# A nanobody against deoxyribose-phosphate aldolase

The target is deoxyribose-phosphate aldolase from Corynebacterium poyangense, and the binder is a nanobody, a single antibody domain. Both chains are numbered sequentially from their first residue.

Target sequence: MSQFPTAFTHPEACREDLKNVLDAHLSELISSPSPQLWVPPDLLPVTAQAQESGLVPGSFAGFPHGHHDTLVKAAEARLAVQHGAGAIAVVLPPDLRQDPNAALSELVMLREAVPQPVRLSLLLTGTGSGSQELLRMSARAGVDSVILQVEHAQPPTLELKVLQETALGLELFAPLSQALEVSSWPNVQRCWWQSD

Starting nanobody: QVQLVEYGGGSVQAGGYLRLSCVASGSNRIILVMGWYRQAPGKERELVASITIRRTTNYADSVKGRFTISRDNAKNTVYLQMNSLKPEDTAVYYCAAILFSPSREPYWGQGTQVTVSS

Modelled complex:
Amino acid sequence: MSQFPTAFTHPEACREDLKNVLDAHLSELISSPSPQLWVPPDLLPVTAQAQESGLVPGSFAGFPHGHHDTLVKAAEARLAVQHGAGAIAVVLPPDLRQDPNAALSELVMLREAVPQPVRLSLLLTGTGSGSQELLRMSARAGVDSVILQVEHAQPPTLELKVLQETALGLELFAPLSQALEVSSWPNVQRCWWQSD
Amino acid sequence: QVQLVEYGGGSVQAGGYLRLSCVASGSNRIILVMGWYRQAPGKERELVASITIRRTTNYADSVKGRFTISRDNAKNTVYLQMNSLKPEDTAVYYCAAILFSPSREPYWGQGTQVTVSS
Repeated sequence: MSQFPTAFTHPEACREDLKNVLDAHLSELISSPSPQLWVPPDLLPVTAQAQESGLVPGSFAGFPHGHHDTLVKAAEARLAVQHGAGAIAVVLPPDLRQDPNAALSELVMLREAVPQPVRLSLLLTGTGSGSQELLRMSARAGVDSVILQVEHAQPPTLELKVLQETALGLELFAPLSQALEVSSWPNVQRCWWQSD
Repeated sequence: QVQLVEYGGGSVQAGGYLRLSCVASGSNRIILVMGWYRQAPGKERELVASITIRRTTNYADSVKGRFTISRDNAKNTVYLQMNSLKPEDTAVYYCAAILFSPSREPYWGQGTQVTVSS
């Protein structure tokens, strides 16, 4: 049924959706590298028992649009880690994506709020990848990866070359219906599946 | 380890039909997506059709309305009904599958030749 998302990005995702995935697939999830799934911060308590079995979830700060004060995102991330998140994906609003120095300042603040070994990812929503300078600033801030939220089966563009120059990983949130297409994209390290 | 075996390839005249099948064996893991790629000589491999475990389908524009993908989850088998075949459909057709895992790497079959004569 709706038991297969590993990135709970749909606005209507609820506790029962997450519980159904955990009930059906916990053993497969915990046999995979962490984070095994991504959940909104308010759903993290649903994963508490699964965490005792070895699940390490990821969660979000500022999702989906990034129009939150930096301190609000930092508090959201910190609380998610307190609920057992081992990875945080941060969304930047459009103005910060277009201002790499301001983006660096916010990302440094997020990195300080959730220190290593918590993984920190920049989540890029919409149609594009980030600029070369944004990706370089993200690496300087200590971001571990970029996650692209895929809407169309179009490969990432020139920004892949910047990822190869840095320590940044490239990861995807993708609709399951696009899974075979995106699996052929170069340099992608990980995928998590969204509801269609 | 999953093995994918394709059946049903062959030669037909333009306007004809073929039905491909692909059986996945050797895995207890849930198969989230199954589908078909094709590669004609000198061309890049392209997605033809895919079907999720929930039976959501995706088709290349070039085959919409002519090809139908379906699956039998109990048998871990995917089918491709190919109608109104054209010479341009001539290619090696590969079965592909993605298991329940964060890993994005699909499993591939060996491929089966489809030849459509004028």

The structures here are modelled, and every statement about binding rests on computed interface scores rather than on experiment.

## Threonine 52 to serine, with phenylalanine 100 to isoleucine

The first mutant shortens Thr52 in CDR2 and replaces the aromatic Phe100 in CDR3 with a branched aliphatic. It is predicted to bind more weakly than the starting design, which remains the current lead. In that lead, Thr52 rests against the target's Leu176 and Ser177, while Phe100 sits among the target's Phe4, Thr6, His25, Glu28 and Leu29. The model finds no reliable placement for the mutant, so its new contacts cannot be read. Losing the aromatic ring from a partly aromatic pocket may matter, but the two swaps are not separated.

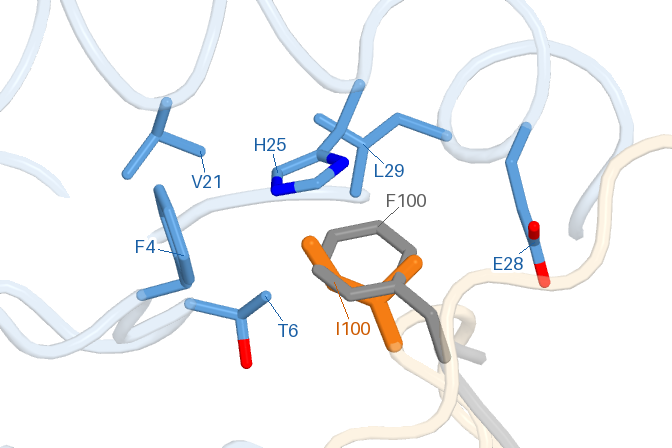
Close-up of phenylalanine 100 to isoleucine, with the old side chain in gray, the new one in orange and the target's Phe4, Thr6, Val21, His25, Glu28 and Leu29 in blue. The close-ups each come from a single predicted structure, whose polar contacts are dashed; the discussion ignores those that don't recur across predictions.

## Threonine 52 to valine

This swap keeps the size and branching of Thr52 but trades its hydroxyl for a methyl. On its own it gives a predicted loss, and the current lead stays. Thr52 touches both a greasy target residue, Leu176, and a polar one, Ser177. Valine suits only the first, which may be why it falls short, although no hydrogen bond from Thr52 is seen and the mutant's own pose is uncertain.

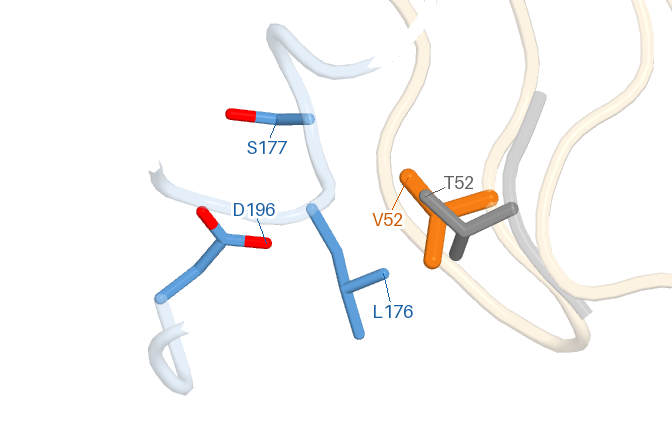
Close-up of threonine 52 to valine, with the target's Leu176, Ser177 and Asp196.

## Serine 50 to asparagine, phenylalanine 100 to tyrosine and serine 101 to methionine

Here one CDR2 residue and two neighbors in CDR3 change together. The mutant is expected to have reduced affinity, so the current lead is kept. Ser50 only grazes the target's Ser177 and Leu180, and Ser101 makes slight contact with the target's Trp193; Phe100 is the well-buried one. Tyrosine would bring a polar hydroxyl into Phe100's mostly greasy surroundings, a plausible cost. With three swaps and no dependable pose, however, the loss cannot be assigned.

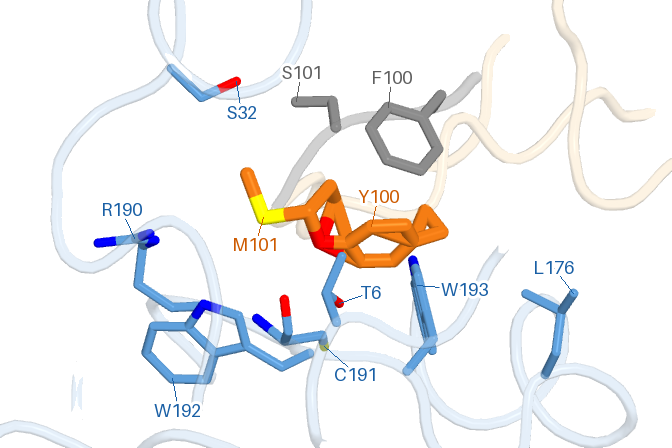
Close-up of phenylalanine 100 to tyrosine and serine 101 to methionine, laid onto the earlier design's pose, with the target's Thr6, Ser32, Leu176, Arg190, Cys191, Trp192 and Trp193.

## Arginine 104 to leucine

Arg104, in CDR3, becomes an uncharged, greasy residue. The swap is predicted to be neutral, and the current lead is not replaced. This is instructive, because Arg104 looks busy: its side chain hydrogen-bonds to the backbone of the target's Ser183, Trp185 and Val188, and it also lies against Ser183, Val188 and Cys191. Those bonds seem to add little net benefit, perhaps because a charged side chain must give up water to make them. Leucine's own contacts are not resolved.

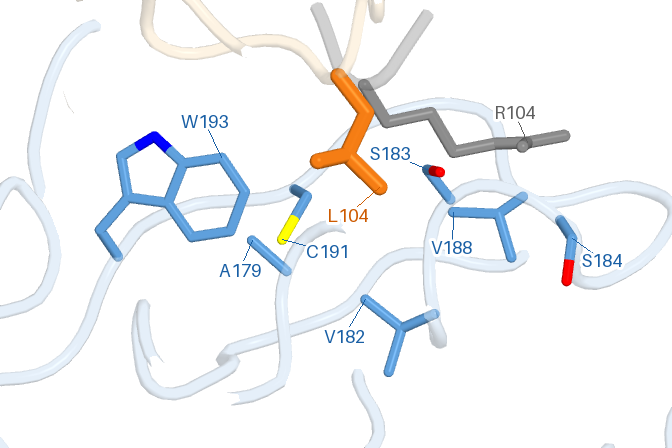
Close-up of arginine 104 to leucine, with the target's Ala179, Val182, Ser183, Ser184, Val188, Cys191 and Trp193.

## Alanine 96 to tryptophan

A very small CDR3 side chain is exchanged for the largest one. The mutant is predicted to bind more weakly, and the current lead carries on. Ala96 sits against the target's Leu180 with only a methyl group. Tryptophan is greasy enough for leucine, so its bulk is the likelier problem, though the model offers no trustworthy pose to confirm a clash.

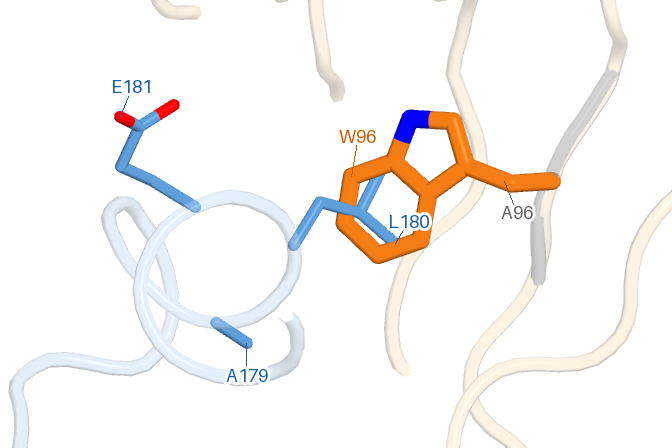
Close-up of alanine 96 to tryptophan, laid onto the earlier design's pose, with the target's Ala179, Leu180 and Glu181.

## Serine 50 to threonine

This swap adds a single methyl to Ser50 in CDR2 and keeps its hydroxyl. Even so, it is predicted to be deleterious, and the current lead stands. Ser50 has only light contact with the target's Ser177 and Leu180. Since the polarity is preserved, the added size is the natural suspect, but the contacts do not settle it.

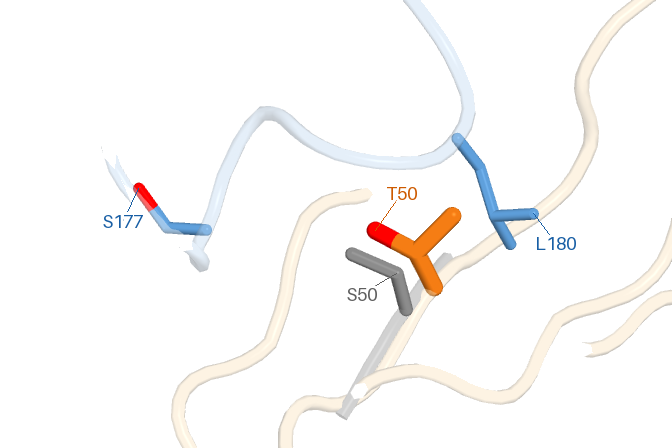
Close-up of serine 50 to threonine, with the target's Ser177 and Leu180.

## Isoleucine 53 to asparagine, alanine 96 to leucine and phenylalanine 100 to tryptophan

One CDR2 swap joins two in CDR3. Together they bring a predicted loss, leaving the current lead in place. Ile53 packs against the target's Phe4, where asparagine would offer a polar group to an aromatic ring. Ala96 and Phe100 both become bulkier, at Leu180 and in the Phe4 pocket respectively. Any of the three could be at fault, and the mutant's pose is too uncertain to choose between them.

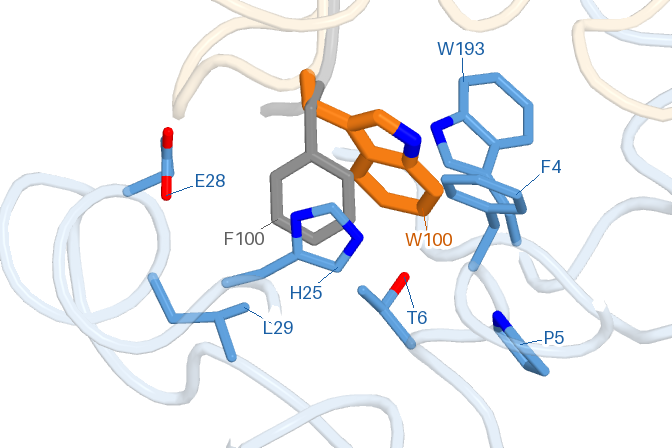
Close-up of phenylalanine 100 to tryptophan, laid onto the earlier design's pose, with the target's Phe4, Pro5, Thr6, His25, Glu28, Leu29 and Trp193.

## Leucine 32 to phenylalanine, with isoleucine 98 to valine

Both swaps, one in CDR1 and one in CDR3, keep the side chains greasy but alter their size. The pair is expected to reduce affinity, and the current lead is retained. Leu32 fits against the target's Phe4 and Leu176, and Ile98 against Ala179 and Leu180. As the greasy character is unchanged, fit is probably what suffers; which swap is responsible remains open.

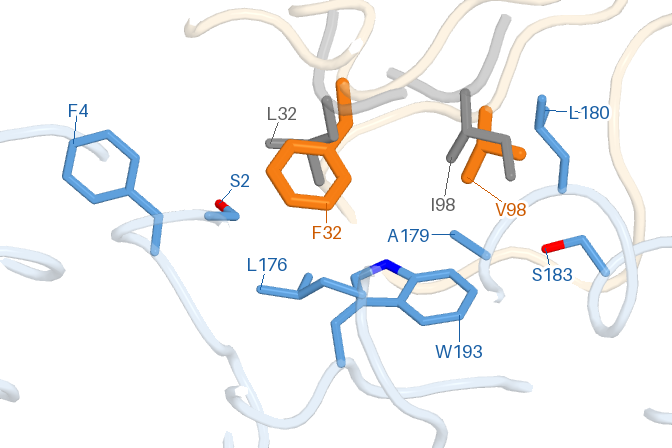
Close-up of isoleucine 98 to valine and leucine 32 to phenylalanine, with the target's Ser2, Phe4, Leu176, Ala179, Leu180, Ser183 and Trp193.

## Isoleucine 30 to serine, with asparagine 58 to threonine

A greasy CDR1 residue turns small and polar, while Asn58 in CDR2 becomes threonine. This mutant is predicted to bind more tightly and becomes the current lead. Ile30 had packed on the target's Phe4 and His25; Ser30 instead makes a hydrogen bond through its backbone to the target's Glu28. Asn58 had only brushed Ser177 and Gln178, whereas Thr58 packs properly on Ser177. The binder's Pro102 also picks up the target's Trp192. A small polar residue may suit the polar surroundings of Glu28 and His25, but the pair shares the credit.

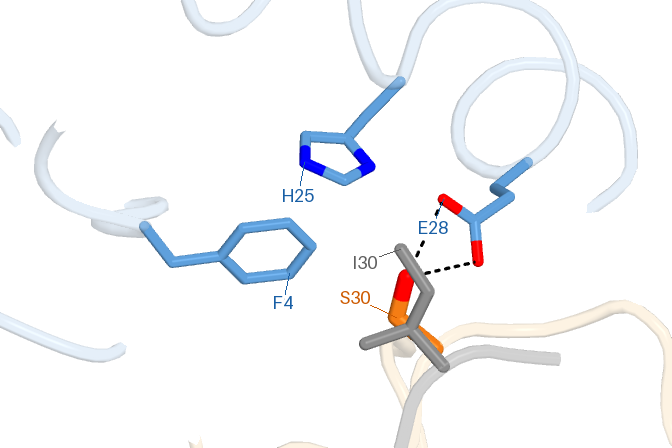
Close-up of isoleucine 30 to serine, with the target's Phe4, His25 and Glu28.

## Alanine 96 to glutamate

Ala96 now receives a longer, negatively charged side chain. The result is a large predicted loss, and the current lead is unchanged. In this lead, Ala96 has slight contact with the target's Leu180. Glutamate would place a charge beside that greasy leucine with no evident partner, which probably compounds the problem of size. No reliable pose emerges for the mutant.

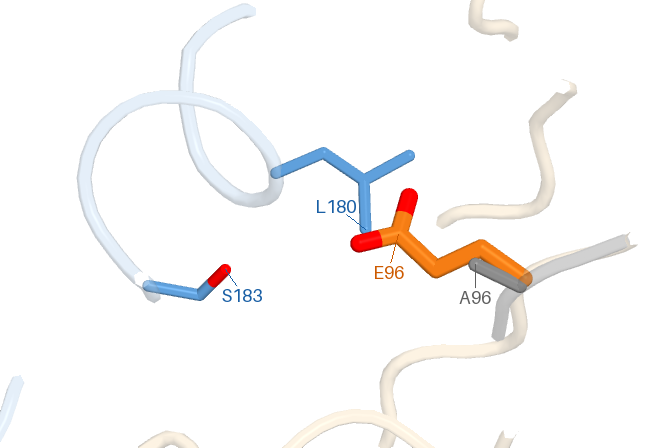
Close-up of alanine 96 to glutamate, laid onto the earlier design's pose, with the target's Leu180 and Ser183.

## Threonine 52 to tyrosine

Thr52 is replaced by a large aromatic residue that still carries a hydroxyl. The mutant is predicted to bind much more weakly, so the current lead continues. Thr52 still lies on the target's Leu176 and Ser177. Tyrosine's bulk is likely too much for a site occupied by a compact side chain, though its contacts cannot be read with confidence.

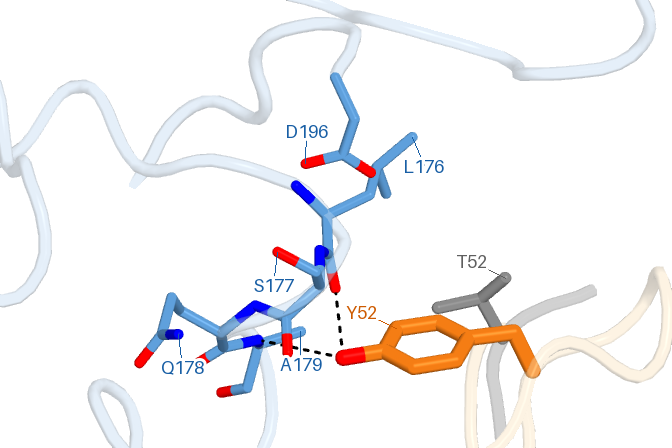
Close-up of threonine 52 to tyrosine, with the target's Leu176, Ser177, Gln178, Ala179 and Asp196.

## Arginine 104 to proline

The same CDR3 arginine is now exchanged for a compact, rigid residue. The swap is predicted to be beneficial, and this mutant becomes the current lead. Arg104's hydrogen bonds to the backbone of Ser183, Trp185 and Val188 disappear, and Pro104 packs only on the target's Cys191. Fewer contacts do not explain a gain; proline's rigidity may help hold the loop in shape.

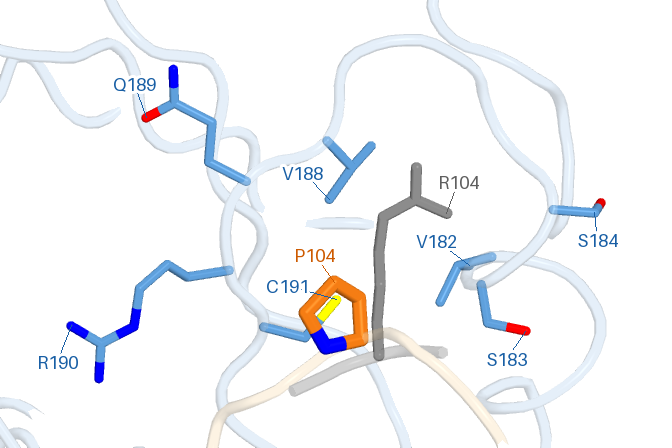
Close-up of arginine 104 to proline, with the target's Val182, Ser183, Ser184, Val188, Gln189, Arg190 and Cys191.

## Proline 104 to valine

Proline gives way to a flexible-backbone residue of similar size and greasiness. The outcome is predicted to be neutral, and the current lead is kept. Val104 holds on to the target's Cys191 and adds Ser183, yet the extra contact brings no predicted advantage. Perhaps it merely offsets the loss of proline's rigidity.

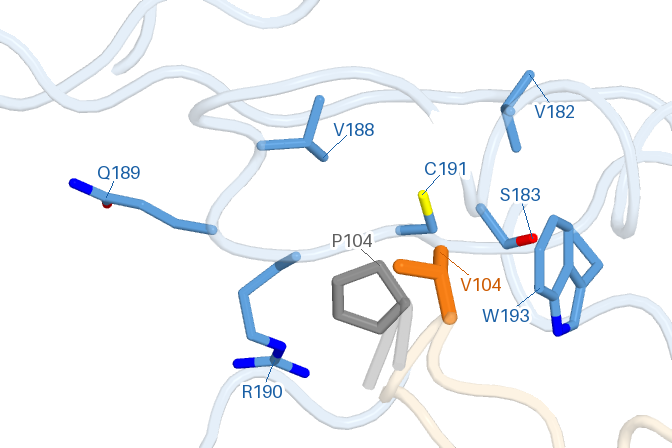
Close-up of proline 104 to valine, with the target's Val182, Ser183, Val188, Gln189, Arg190, Cys191 and Trp193.

## Arginine 54 to glycine

In CDR2, a long charged side chain is removed altogether. Affinity is expected to be enhanced, and the mutant becomes the current lead. Arg54 had been lying against the target's Phe4, without a salt bridge; Gly54 makes no lasting contact at all. Burying or restraining a charged, flexible chain for so little return may have cost more than it gave.

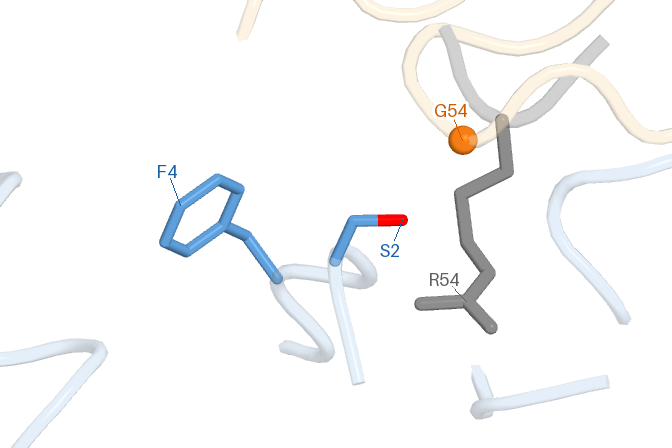
Close-up of arginine 54 to glycine, with the target's Ser2 and Phe4.

## Arginine 29 to tyrosine, glycine 35 to serine and isoleucine 53 to alanine

Two CDR1 residues and one in CDR2 change at once. The mutant has a large predicted loss, and the current lead survives. Arg29 packs on the target's Glu28, hydrogen-bonds to its backbone and also bonds to Ser31 and Ser32. Tyrosine lacks the positive charge that suits Glu28, a likely part of the cost. Gly35 and Ile53 make only slight contact, with Leu180 and Leu176, but their shares cannot be excluded.

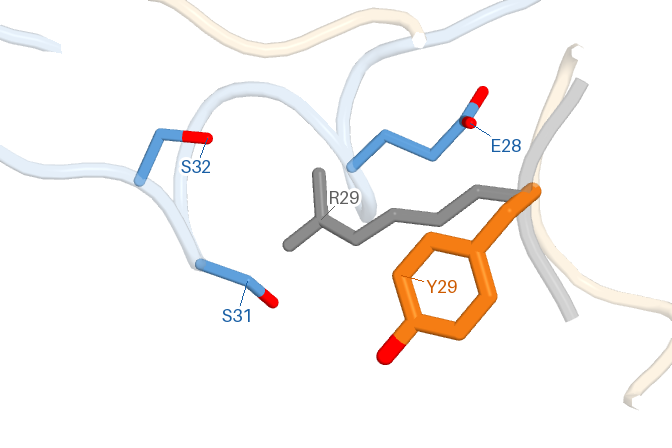
Close-up of arginine 29 to tyrosine, with the target's Glu28, Ser31 and Ser32.

## Asparagine 28 to threonine

This swap exchanges one modest polar CDR1 side chain for another. It is predicted to make no real difference, and the current lead remains. Both Asn28 and Thr28 sit at the margin, just reaching the target's Glu28, so there is little interaction to win or lose.

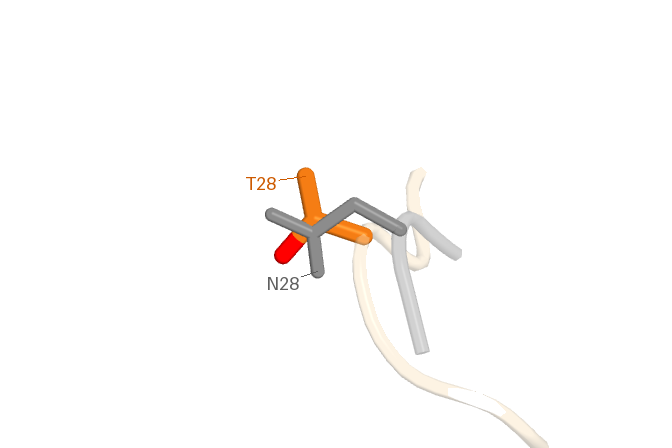
Close-up of asparagine 28 to threonine, where no target residue is close enough to be drawn.

## Asparagine 28 to threonine, serine 101 to glycine and proline 104 to isoleucine

The CDR1 swap returns alongside two in CDR3. This mutant is predicted to bind more tightly and takes over as the current lead. Pro104 had touched the target's Val188, Gln189 and Cys191; Ile104 covers Ser183, Val188, Cys191 and Trp193, a broader greasy contact that may contribute. Gly101 trades a faint touch on Trp193 for one on Glu28, and Thr28 has no steady contact. Elsewhere, Ser30 gains Phe4 and a hydrogen bond to His25, and Ile53 gains Gln3, while Leu47 loses Glu181. Threonine 28 was neutral alone, but the other two swaps were never tested apart.

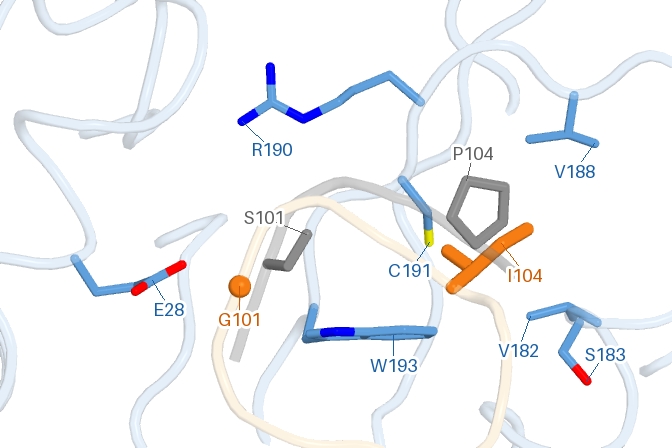
Close-up of proline 104 to isoleucine and serine 101 to glycine, with the target's Glu28, Val182, Ser183, Val188, Arg190, Cys191 and Trp193.

## The best design

That last mutant is the best of the run, predicted to bind far more tightly than the starting nanobody, with a confidently modelled interface.

Final nanobody: QVQLVEYGGGSVQAGGYLRLSCVASGSTRSILVMGWYRQAPGKERELVASITIGRTTTYADSVKGRFTISRDNAKNTVYLQMNSLKPEDTAVYYCAAILFGPSIEPYWGQGTQVTVSS

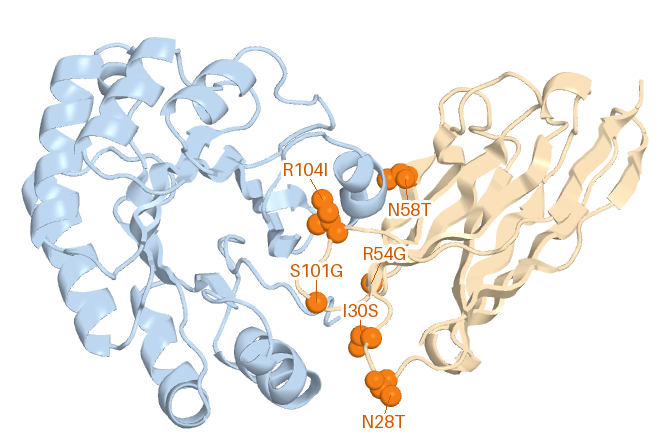
The whole final complex, with the target in pale blue, the binder in pale orange and the side chains that differ from the start as orange spheres.

## What this target wants from a binder

The predictions favor a greasy core. Phe100 fills the pocket formed by the target's Phe4, Thr6, Val21, His25, Glu28 and Leu29; isoleucine, tyrosine and tryptophan there all appeared in weaker mutants, though always with other swaps. Leu32 and Ile98 line the surface from Phe4 and Leu176 to Ala179 and Leu180, and are best left alone on the limited evidence of one joint change. Ile53 also merits keeping, with the same caution.

Beside this core, space looks tight. Position 96 favors alanine, position 50 serine, and position 52 threonine, which is compact and part greasy, part polar. Larger side chains at these sites fared worse, and a charge at 96 did especially badly.

At the edge, Arg29 is worth retaining for its salt bridge with Glu28, and a small polar residue at 30 and threonine at 58 appear helpful as a pair. Position 104 tolerates much: its arginine was dispensable, proline was better, and isoleucine belongs to the best combination.

What to avoid is bulk or charge against Leu180, and long charged side chains that find no partner, as at position 54. Counting contacts is a poor guide here: two predicted gains came from swaps that gave contacts up.